Biochemist: An aspartate stands among largely nonpolar side chains at this site on the target, a HigA-family addiction module antidote protein. The binder is a nanobody, and numbering runs sequentially along each chain.

Target: MKNGMRPIHPGEILREDYLAPLEMSANALAKAIGVTPARINEIVREERGITADTALRLAKYFGGNAKFWLNLQTTYELRLAETQDTHFLDKIMPLAFS

Starting binder: QVQLVESGGGMVQPGGSLRLSCAASGFTFSKHSMSWVRRAPGKGPEWVSSILRIEDYTLYADSVKGRFTISRDNAKNTLYLQMNSLKPEDTALYYCAKMLVPGVIEGADWGQGTQVTVSS

Here is the predicted structure of the unmutated complex.
């Protein structure tokens, strides 16, 4: 059980596991994938999420696939929501098939 | 100098299990993402799984998801791959890799590999 595992923003992974090992700046990445420096800087500061457009550009540039980045984003959003008050879910009755 | 030494390979019947280990030295193990890569006979390298530095976040190729589990022990500088429900198509030379980034082979450091053979 990973109780206490914090939500991990995809920007942290981009910054720490991609840019830092490659000694690449956010501005250099933005130029390489044809987006504004603001977009990449906001992502690595964890102030902006990764959209499908950004995921496609990152997958093209670094390799792999866009689903990797979108899964990171989706996992972050779900984990963040789960760490907040979810009492509203108690009012939802599961659909019964019988 | 980066050194990666894999072990734990062998022959196993379909449906069997194996646990691979990789002893790492020559770098700060906990500060790096680590990967397993395999090469089947006559084929190029295929990425299998990675474990990231951040919170040991794990990634798997679709072909092994649900069957393989990557883990590591930073105190022992050791990377693991638990392989369950093995299939003949999992037959390959399995490498431990220190990749520069997940899924990018350029610049990676590789071990010598450990052979996994799945046949009846």
């Amino acid at each position: 059980m990973k109780n206490g595992m914090r939500p991990i923003h995809p920007g942290e992974i981009l910054r720490e596991d991609y840019l830092a090992p490659l000694e690449m700046s956010a501005n250099a990445l933005a130029k390489a994938i044809g987006v504004t420096p603001a977009r990449i800087n906001e992502i690595v500061r964890e102030e902006r999420g990764i959209t499908a457009d950004t995921a496609l550009r990152l997958a093209k540039y670094f390799g792999g696939n866009a689903k990797f980045w979108l899964n990171l984003q989706t996992t972050y959003e779900l984990r963040l929501a789960e760490t907040q008050d979810t009492h509203f879910l108690d009012k939802i009755m599961p659909l019964a098939f019988s | 100098q980066v050194q990666l030494v894999e072990s734990g390979g062998g022959m196993v019947q379909p449906g069997g299990s194996l646990r691979l280990s990789c002893a790492a030295s020559g770098f700060t193990f906990s500060k790096h993402s680590m990967s397993w890569v395999r090469r089947a006979p006559g084929k190029g390298p295929e990425w299998v799984s990675s474990i990231l530095r951040i919170e040991d976040y794990t990634l798997y190729a679709d072909s092994v998801k649900g069957r393989f589990t990557i883990s590591r022990d930073n105190a022992k500088n050791t990377l693991y791959l638990q392989m369950n429900s093995l299939k003949p198509e999992d037959t390959a030379l399995y490498y431990c890799a220190k990749m520069l980034v997940p899924g990018v082979i350029e610049g990676a450091d590789w071990g010598q590999g450990t052979q996994v053979t799945v046949s009846s």

Structural biologist: All structures and binding effects here are computed, not measured, and reflect how a prediction model judges the interface. Initially, the binder's CDR2 loop pairs Arg53 with target Asp17 and sets Ile54, Tyr57 and Leu59 against target Ile8, Leu72 and Phe68, respectively. Its CDR3 loop covers target Tyr18 and Leu22.

Biochemist: Each substitution goes into the parent, the best binder so far. Does valine 101 to alanine strengthen binding?

Structural biologist: No, predicted binding stays about the same. Alanine still reaches target Tyr18 and Leu22 from CDR3, which may be why the smaller side chain suffices. The parent keeps valine.

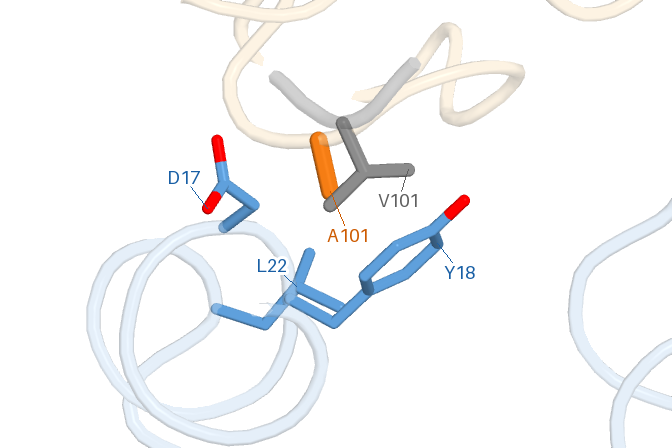
Valine 101 to alanine, with the old side chain gray, the new one orange, and target Asp17, Tyr18 and Leu22 blue. Dashes in these pictures mark polar contacts in a single prediction; only those that persist from model to model count as bonds in the text.

Biochemist: Is binding increased, decreased or unchanged by serine 33 to tyrosine?

Structural biologist: Decreased, by prediction. This CDR1 serine has no consistent target contact, and with tyrosine the binder cannot be placed reliably. The ring may lack room.

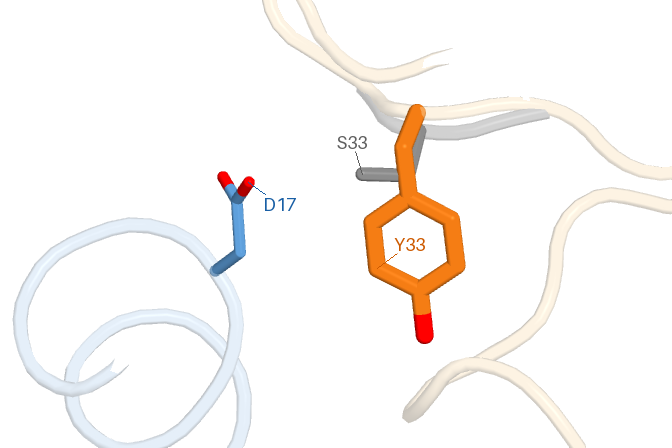
Serine 33 to tyrosine, overlaid on the parent's pose, with target Asp17.

Biochemist: Relative to the parent, would arginine 53 to glutamate raise or lower binding?

Structural biologist: It is expected to lower it. Arginine forms a salt bridge with target Asp17, whereas the variant has no dependable pose. Two facing carboxylates would plausibly repel.

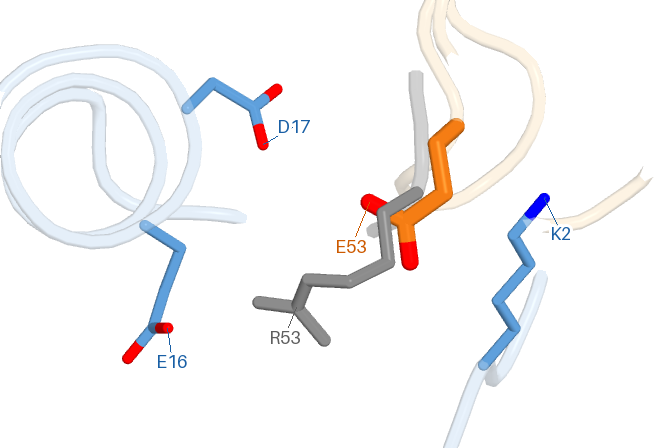
Arginine 53 to glutamate, with target Lys2, Glu16 and Asp17.

Biochemist: What happens with serine 33 to phenylalanine?

Structural biologist: Predicted binding deteriorates, and the pose again becomes uncertain. Phenylalanine lacks tyrosine's hydroxyl, so their shared bulk is the likelier problem.

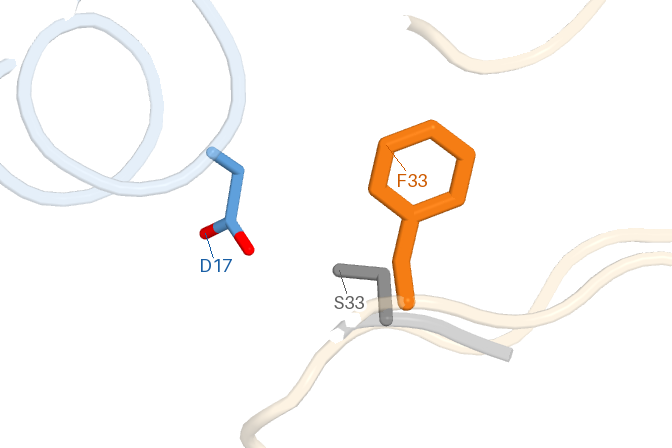
Serine 33 to phenylalanine, with target Asp17.

Biochemist: Is glutamate 55 to glycine predicted to strengthen or weaken binding?

Structural biologist: Neither; predicted binding stays about the same. Neither residue engages the target steadily from this CDR2 position. Binder Ser33, Leu52 and Arg53 gain contacts with target Asp17, without evident benefit, so glutamate stays.

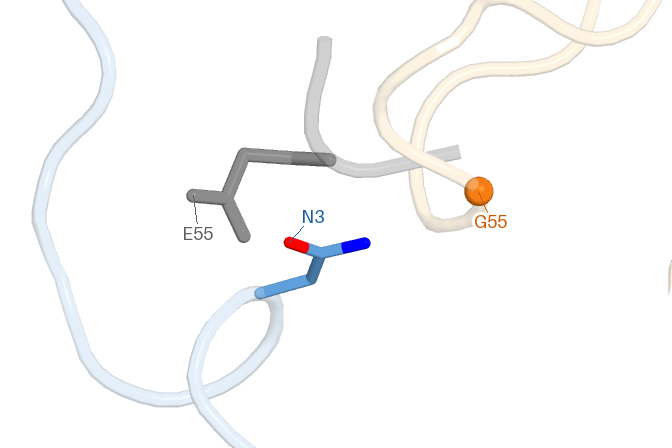
Glutamate 55 to glycine, with target Asn3 and the parent overlaid on the variant's pose.

Biochemist: How would you sort isoleucine 54 to leucine: stronger, weaker or no change?

Structural biologist: No real change is predicted. Both isomers offer a nonpolar surface to target Ile8. Binder Leu52 and Tyr57 pick up contacts, but the parent stands.

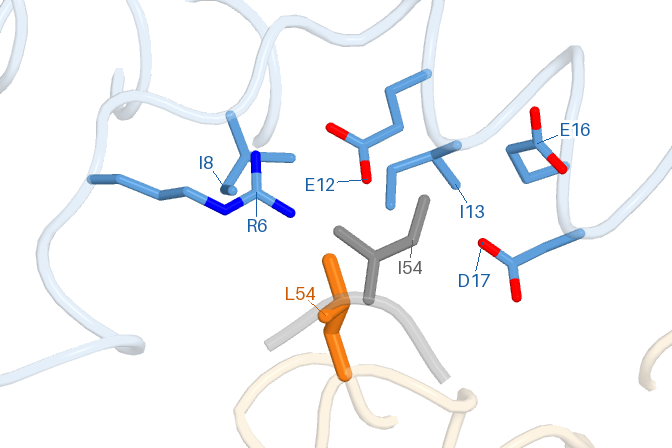
Isoleucine 54 to leucine, with target residues including Ile8, Ile13 and Asp17.

Biochemist: Does tyrosine 57 to arginine, together with leucine 59 to methionine, strengthen binding?

Structural biologist: No, modelled binding gets weaker. The original pair rests on target Leu72 and Phe68, while the variant's placement is uncertain. A charge may suit that hydrophobic patch poorly, but the two effects cannot be separated.

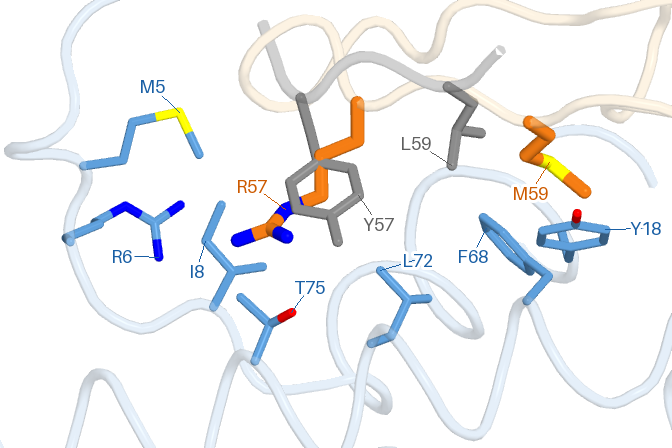
Tyrosine 57 to arginine and leucine 59 to methionine, with target residues including Phe68 and Leu72.

Biochemist: How would you classify the effect of glycine 103 to valine?

Structural biologist: Predicted binding is increased. Glycine makes no lasting contact, whereas valine lies against target Gly63 and Gly64, whose exposed loop backbone may welcome a compact side chain. CDR2 also gains contacts with target Asp17 and Ile8. This variant becomes the parent.

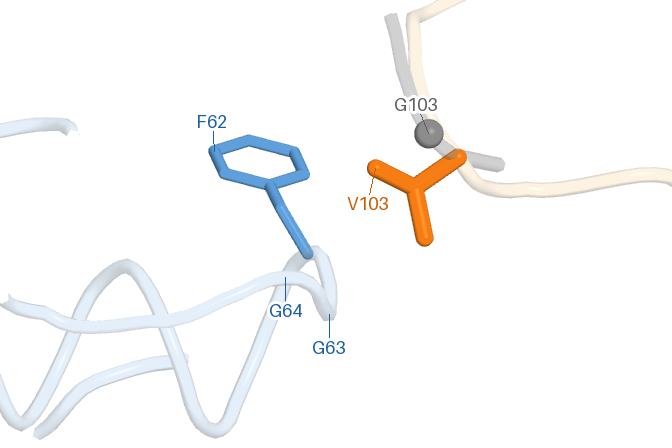
Glycine 103 to valine, with target Phe62, Gly63 and Gly64.

Biochemist: Would aspartate 56 to glutamate, with leucine 100 to lysine, raise or lower binding?

Structural biologist: Raise it, according to the prediction, and both carry forward. Either acid at 56 rests against target Met5, and either residue at 100 only grazes target Asp17 and Pro21. These contacts don't explain the gain, and neither substitution can be credited alone.

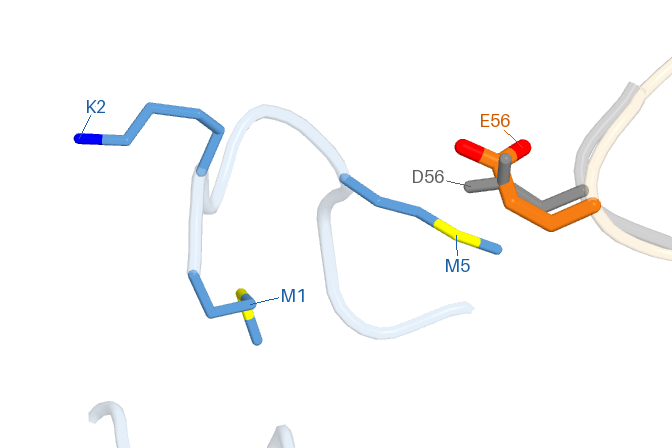
Aspartate 56 to glutamate, with target Met1, Lys2 and Met5.

Biochemist: What happens when the binder carries valine 101 to tryptophan and proline 102 to leucine?

Structural biologist: Predicted binding deteriorates sharply. In the parent both residues meet target Tyr18, and valine also meets Leu22; the variant finds no reliable pose. Added bulk, lost proline rigidity or both could be responsible.

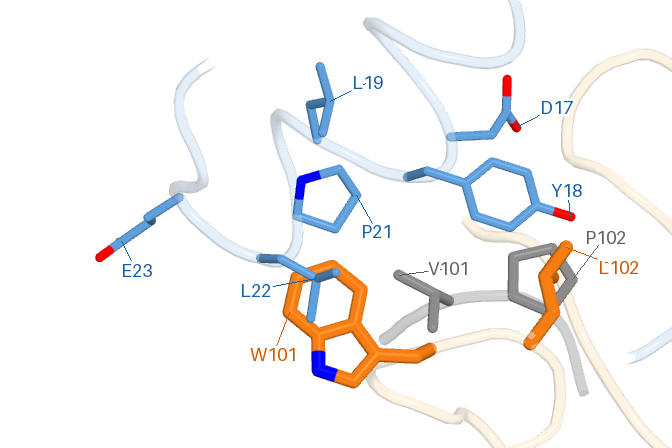
Valine 101 to tryptophan and proline 102 to leucine, overlaid on the parent's pose, with target residues including Tyr18 and Leu22.

Biochemist: Is serine 33 to arginine predicted to strengthen or weaken binding?

Structural biologist: Predicted to weaken it. Serine merely brushes target Asp17, while arginine presses against it in a salt bridge, and binder Lys100 reaches target Pro21. Accommodating the long side chain may cost more than the charge pair returns.

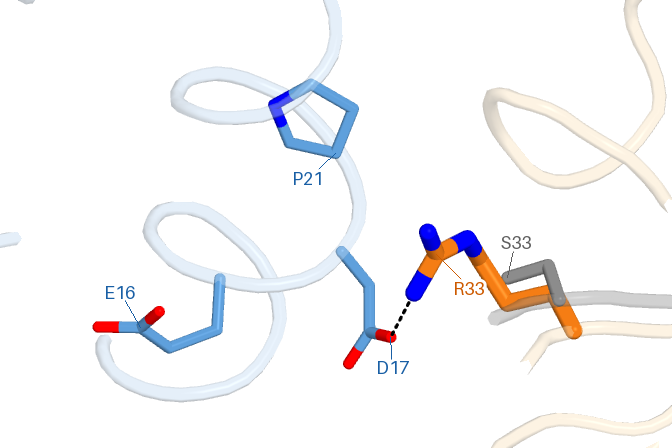
Serine 33 to arginine, with target Glu16, Asp17 and Pro21.

Biochemist: Where does proline 102 to aspartate fall: stronger, weaker or no change?

Structural biologist: A far weaker binder is predicted. Proline's ring sits against target Tyr18, and with aspartate the pose is unresolved. A charged, more flexible residue is probably a poor partner for that aromatic surface.

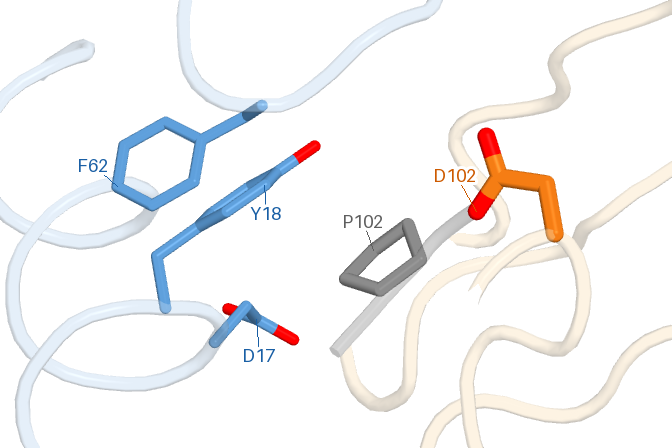
Proline 102 to aspartate, overlaid on the parent's pose, with target Asp17, Tyr18 and Phe62.

Biochemist: Does leucine 59 to valine strengthen binding?

Structural biologist: No, computed binding gets weaker. Valine still touches target Phe68 but, being shorter, may fit less snugly. Binder Leu52 also loses target Asp17, although Lys100 gains target Leu22.

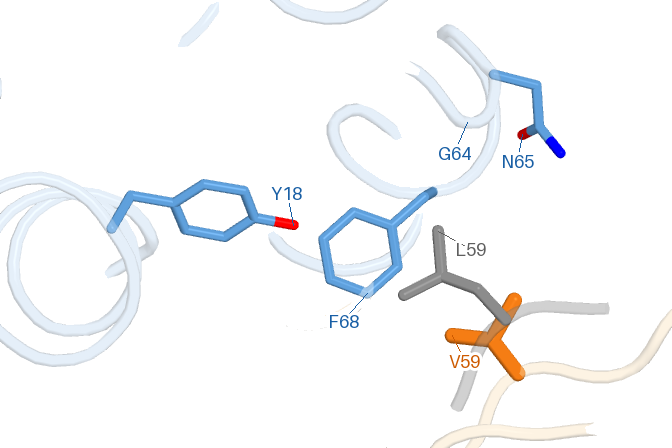
Leucine 59 to valine, with target Tyr18, Gly64, Asn65 and Phe68.

Biochemist: Is binding increased, decreased or unchanged by proline 102 to methionine?

Structural biologist: Greatly decreased, in the prediction. Methionine keeps the contact with target Tyr18, so nonpolar contact alone seems insufficient. Proline's compact shape or backbone restraint may be what matters.

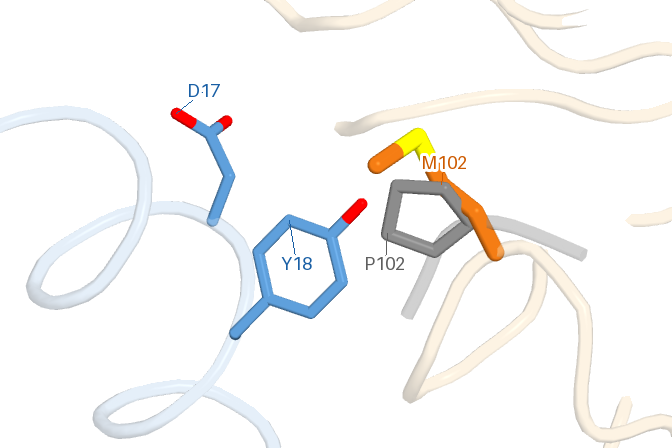
Proline 102 to methionine, with target Asp17 and Tyr18.

Biochemist: Would glutamate 106 to lysine raise or lower binding?

Structural biologist: Neither; binding is expected to stay level. This CDR3 position has no stable target partner with either charge, and the parent keeps glutamate.

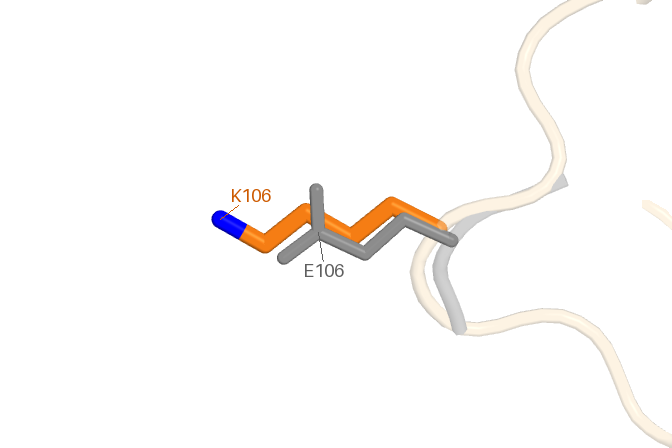
Glutamate 106 to lysine, with no target residue near enough to draw.

Biochemist: What happens with serine 33 to threonine?

Structural biologist: Predicted binding improves, making this the parent. Like serine, threonine only skims target Asp17, while binder Lys100 now settles against target Pro21. The extra methyl might adjust loop packing, but the arginine variant gains that contact too, so the cause is unclear.

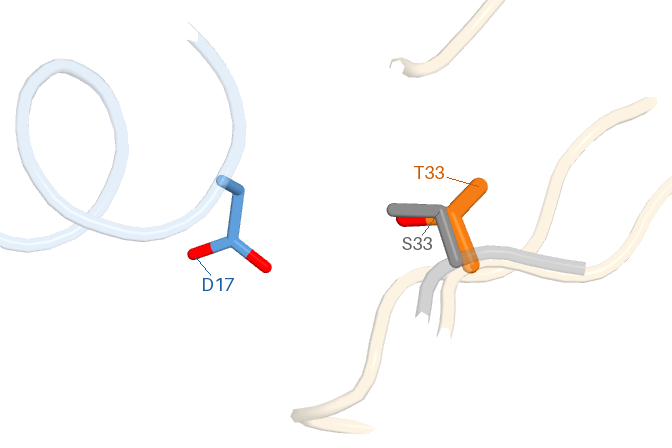
Serine 33 to threonine, with target Asp17.

Biochemist: Is threonine 33 to lysine predicted to strengthen or weaken binding?

Structural biologist: Predicted to weaken it greatly. Lysine turns a glancing contact with target Asp17 into a salt bridge, but binder Leu52 and Arg53 stop packing against that aspartate, and Glu56 loses target Met5. Lysine seems to compete with CDR2.

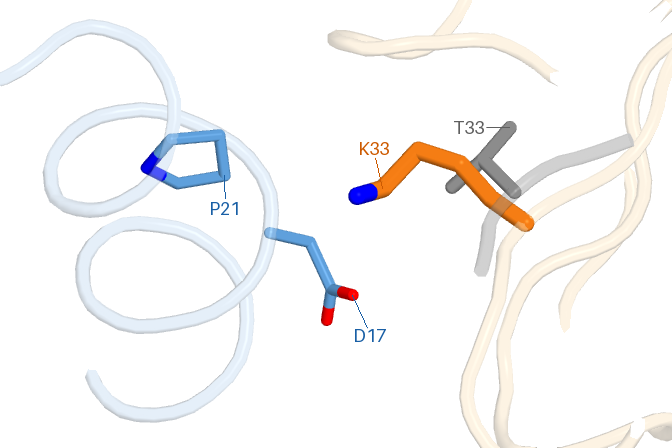
Threonine 33 to lysine, with target Asp17 and Pro21.

Biochemist: How would you sort valine 101 to phenylalanine: stronger, weaker or no change?

Structural biologist: Much weaker, as modelled. Valine contacts target Tyr18, Pro21 and Leu22; phenylalanine trades Pro21 for Phe62, and the binder shifts. New contacts form, but binder Leu52 leaves target Asp17 and Phe68 for Ile13. The ring is probably too large for the original fit.

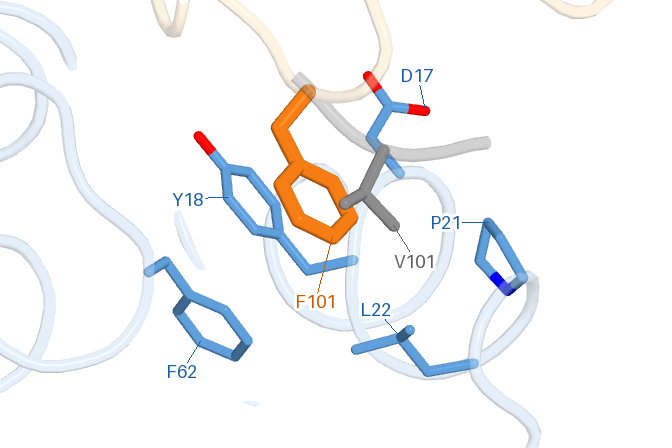
Valine 101 to phenylalanine, with target residues including Tyr18, Pro21, Leu22 and Phe62.

Biochemist: Which design comes out best overall?

Structural biologist: The one combining serine 33 to threonine, aspartate 56 to glutamate, leucine 100 to lysine and glycine 103 to valine. It is predicted to bind far better than the starting binder, with a confidently modelled interface.

Final binder: QVQLVESGGGMVQPGGSLRLSCAASGFTFSKHTMSWVRRAPGKGPEWVSSILRIEEYTLYADSVKGRFTISRDNAKNTLYLQMNSLKPEDTALYYCAKMKVPVVIEGADWGQGTQVTVSS

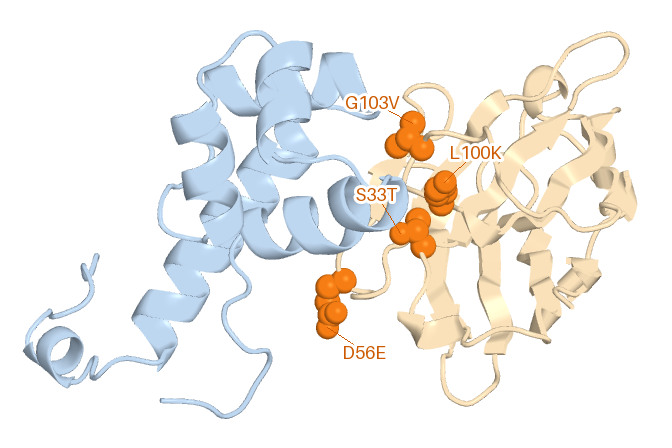
The final complex, with the target pale blue, the binder pale orange and the side chains that differ from the start as orange spheres.

Biochemist: So what does this target want from a binder?

Structural biologist: The predictions favor arginine at binder position 53, bridging target Glu12 and Asp17 despite the target's nearby Arg6. Around it they favor hydrophobic packing: binder Leu52 and Leu59 on target Phe68, Ile54 on target Ile8, and Tyr57 across target Ile8, Ile13 and Leu72.

In CDR3 they favor a small nonpolar residue at 101, proline at 102 against target Tyr18, and valine at 103 against target Gly63. Binder Glu56 and Lys100 are supported only as a pair, and position 33 does best with threonine.

They disfavor reversing the charge at 53, shortening Leu59, placing an aromatic ring at 101, replacing Pro102, or putting a large side chain at 33, even one that offers a salt bridge.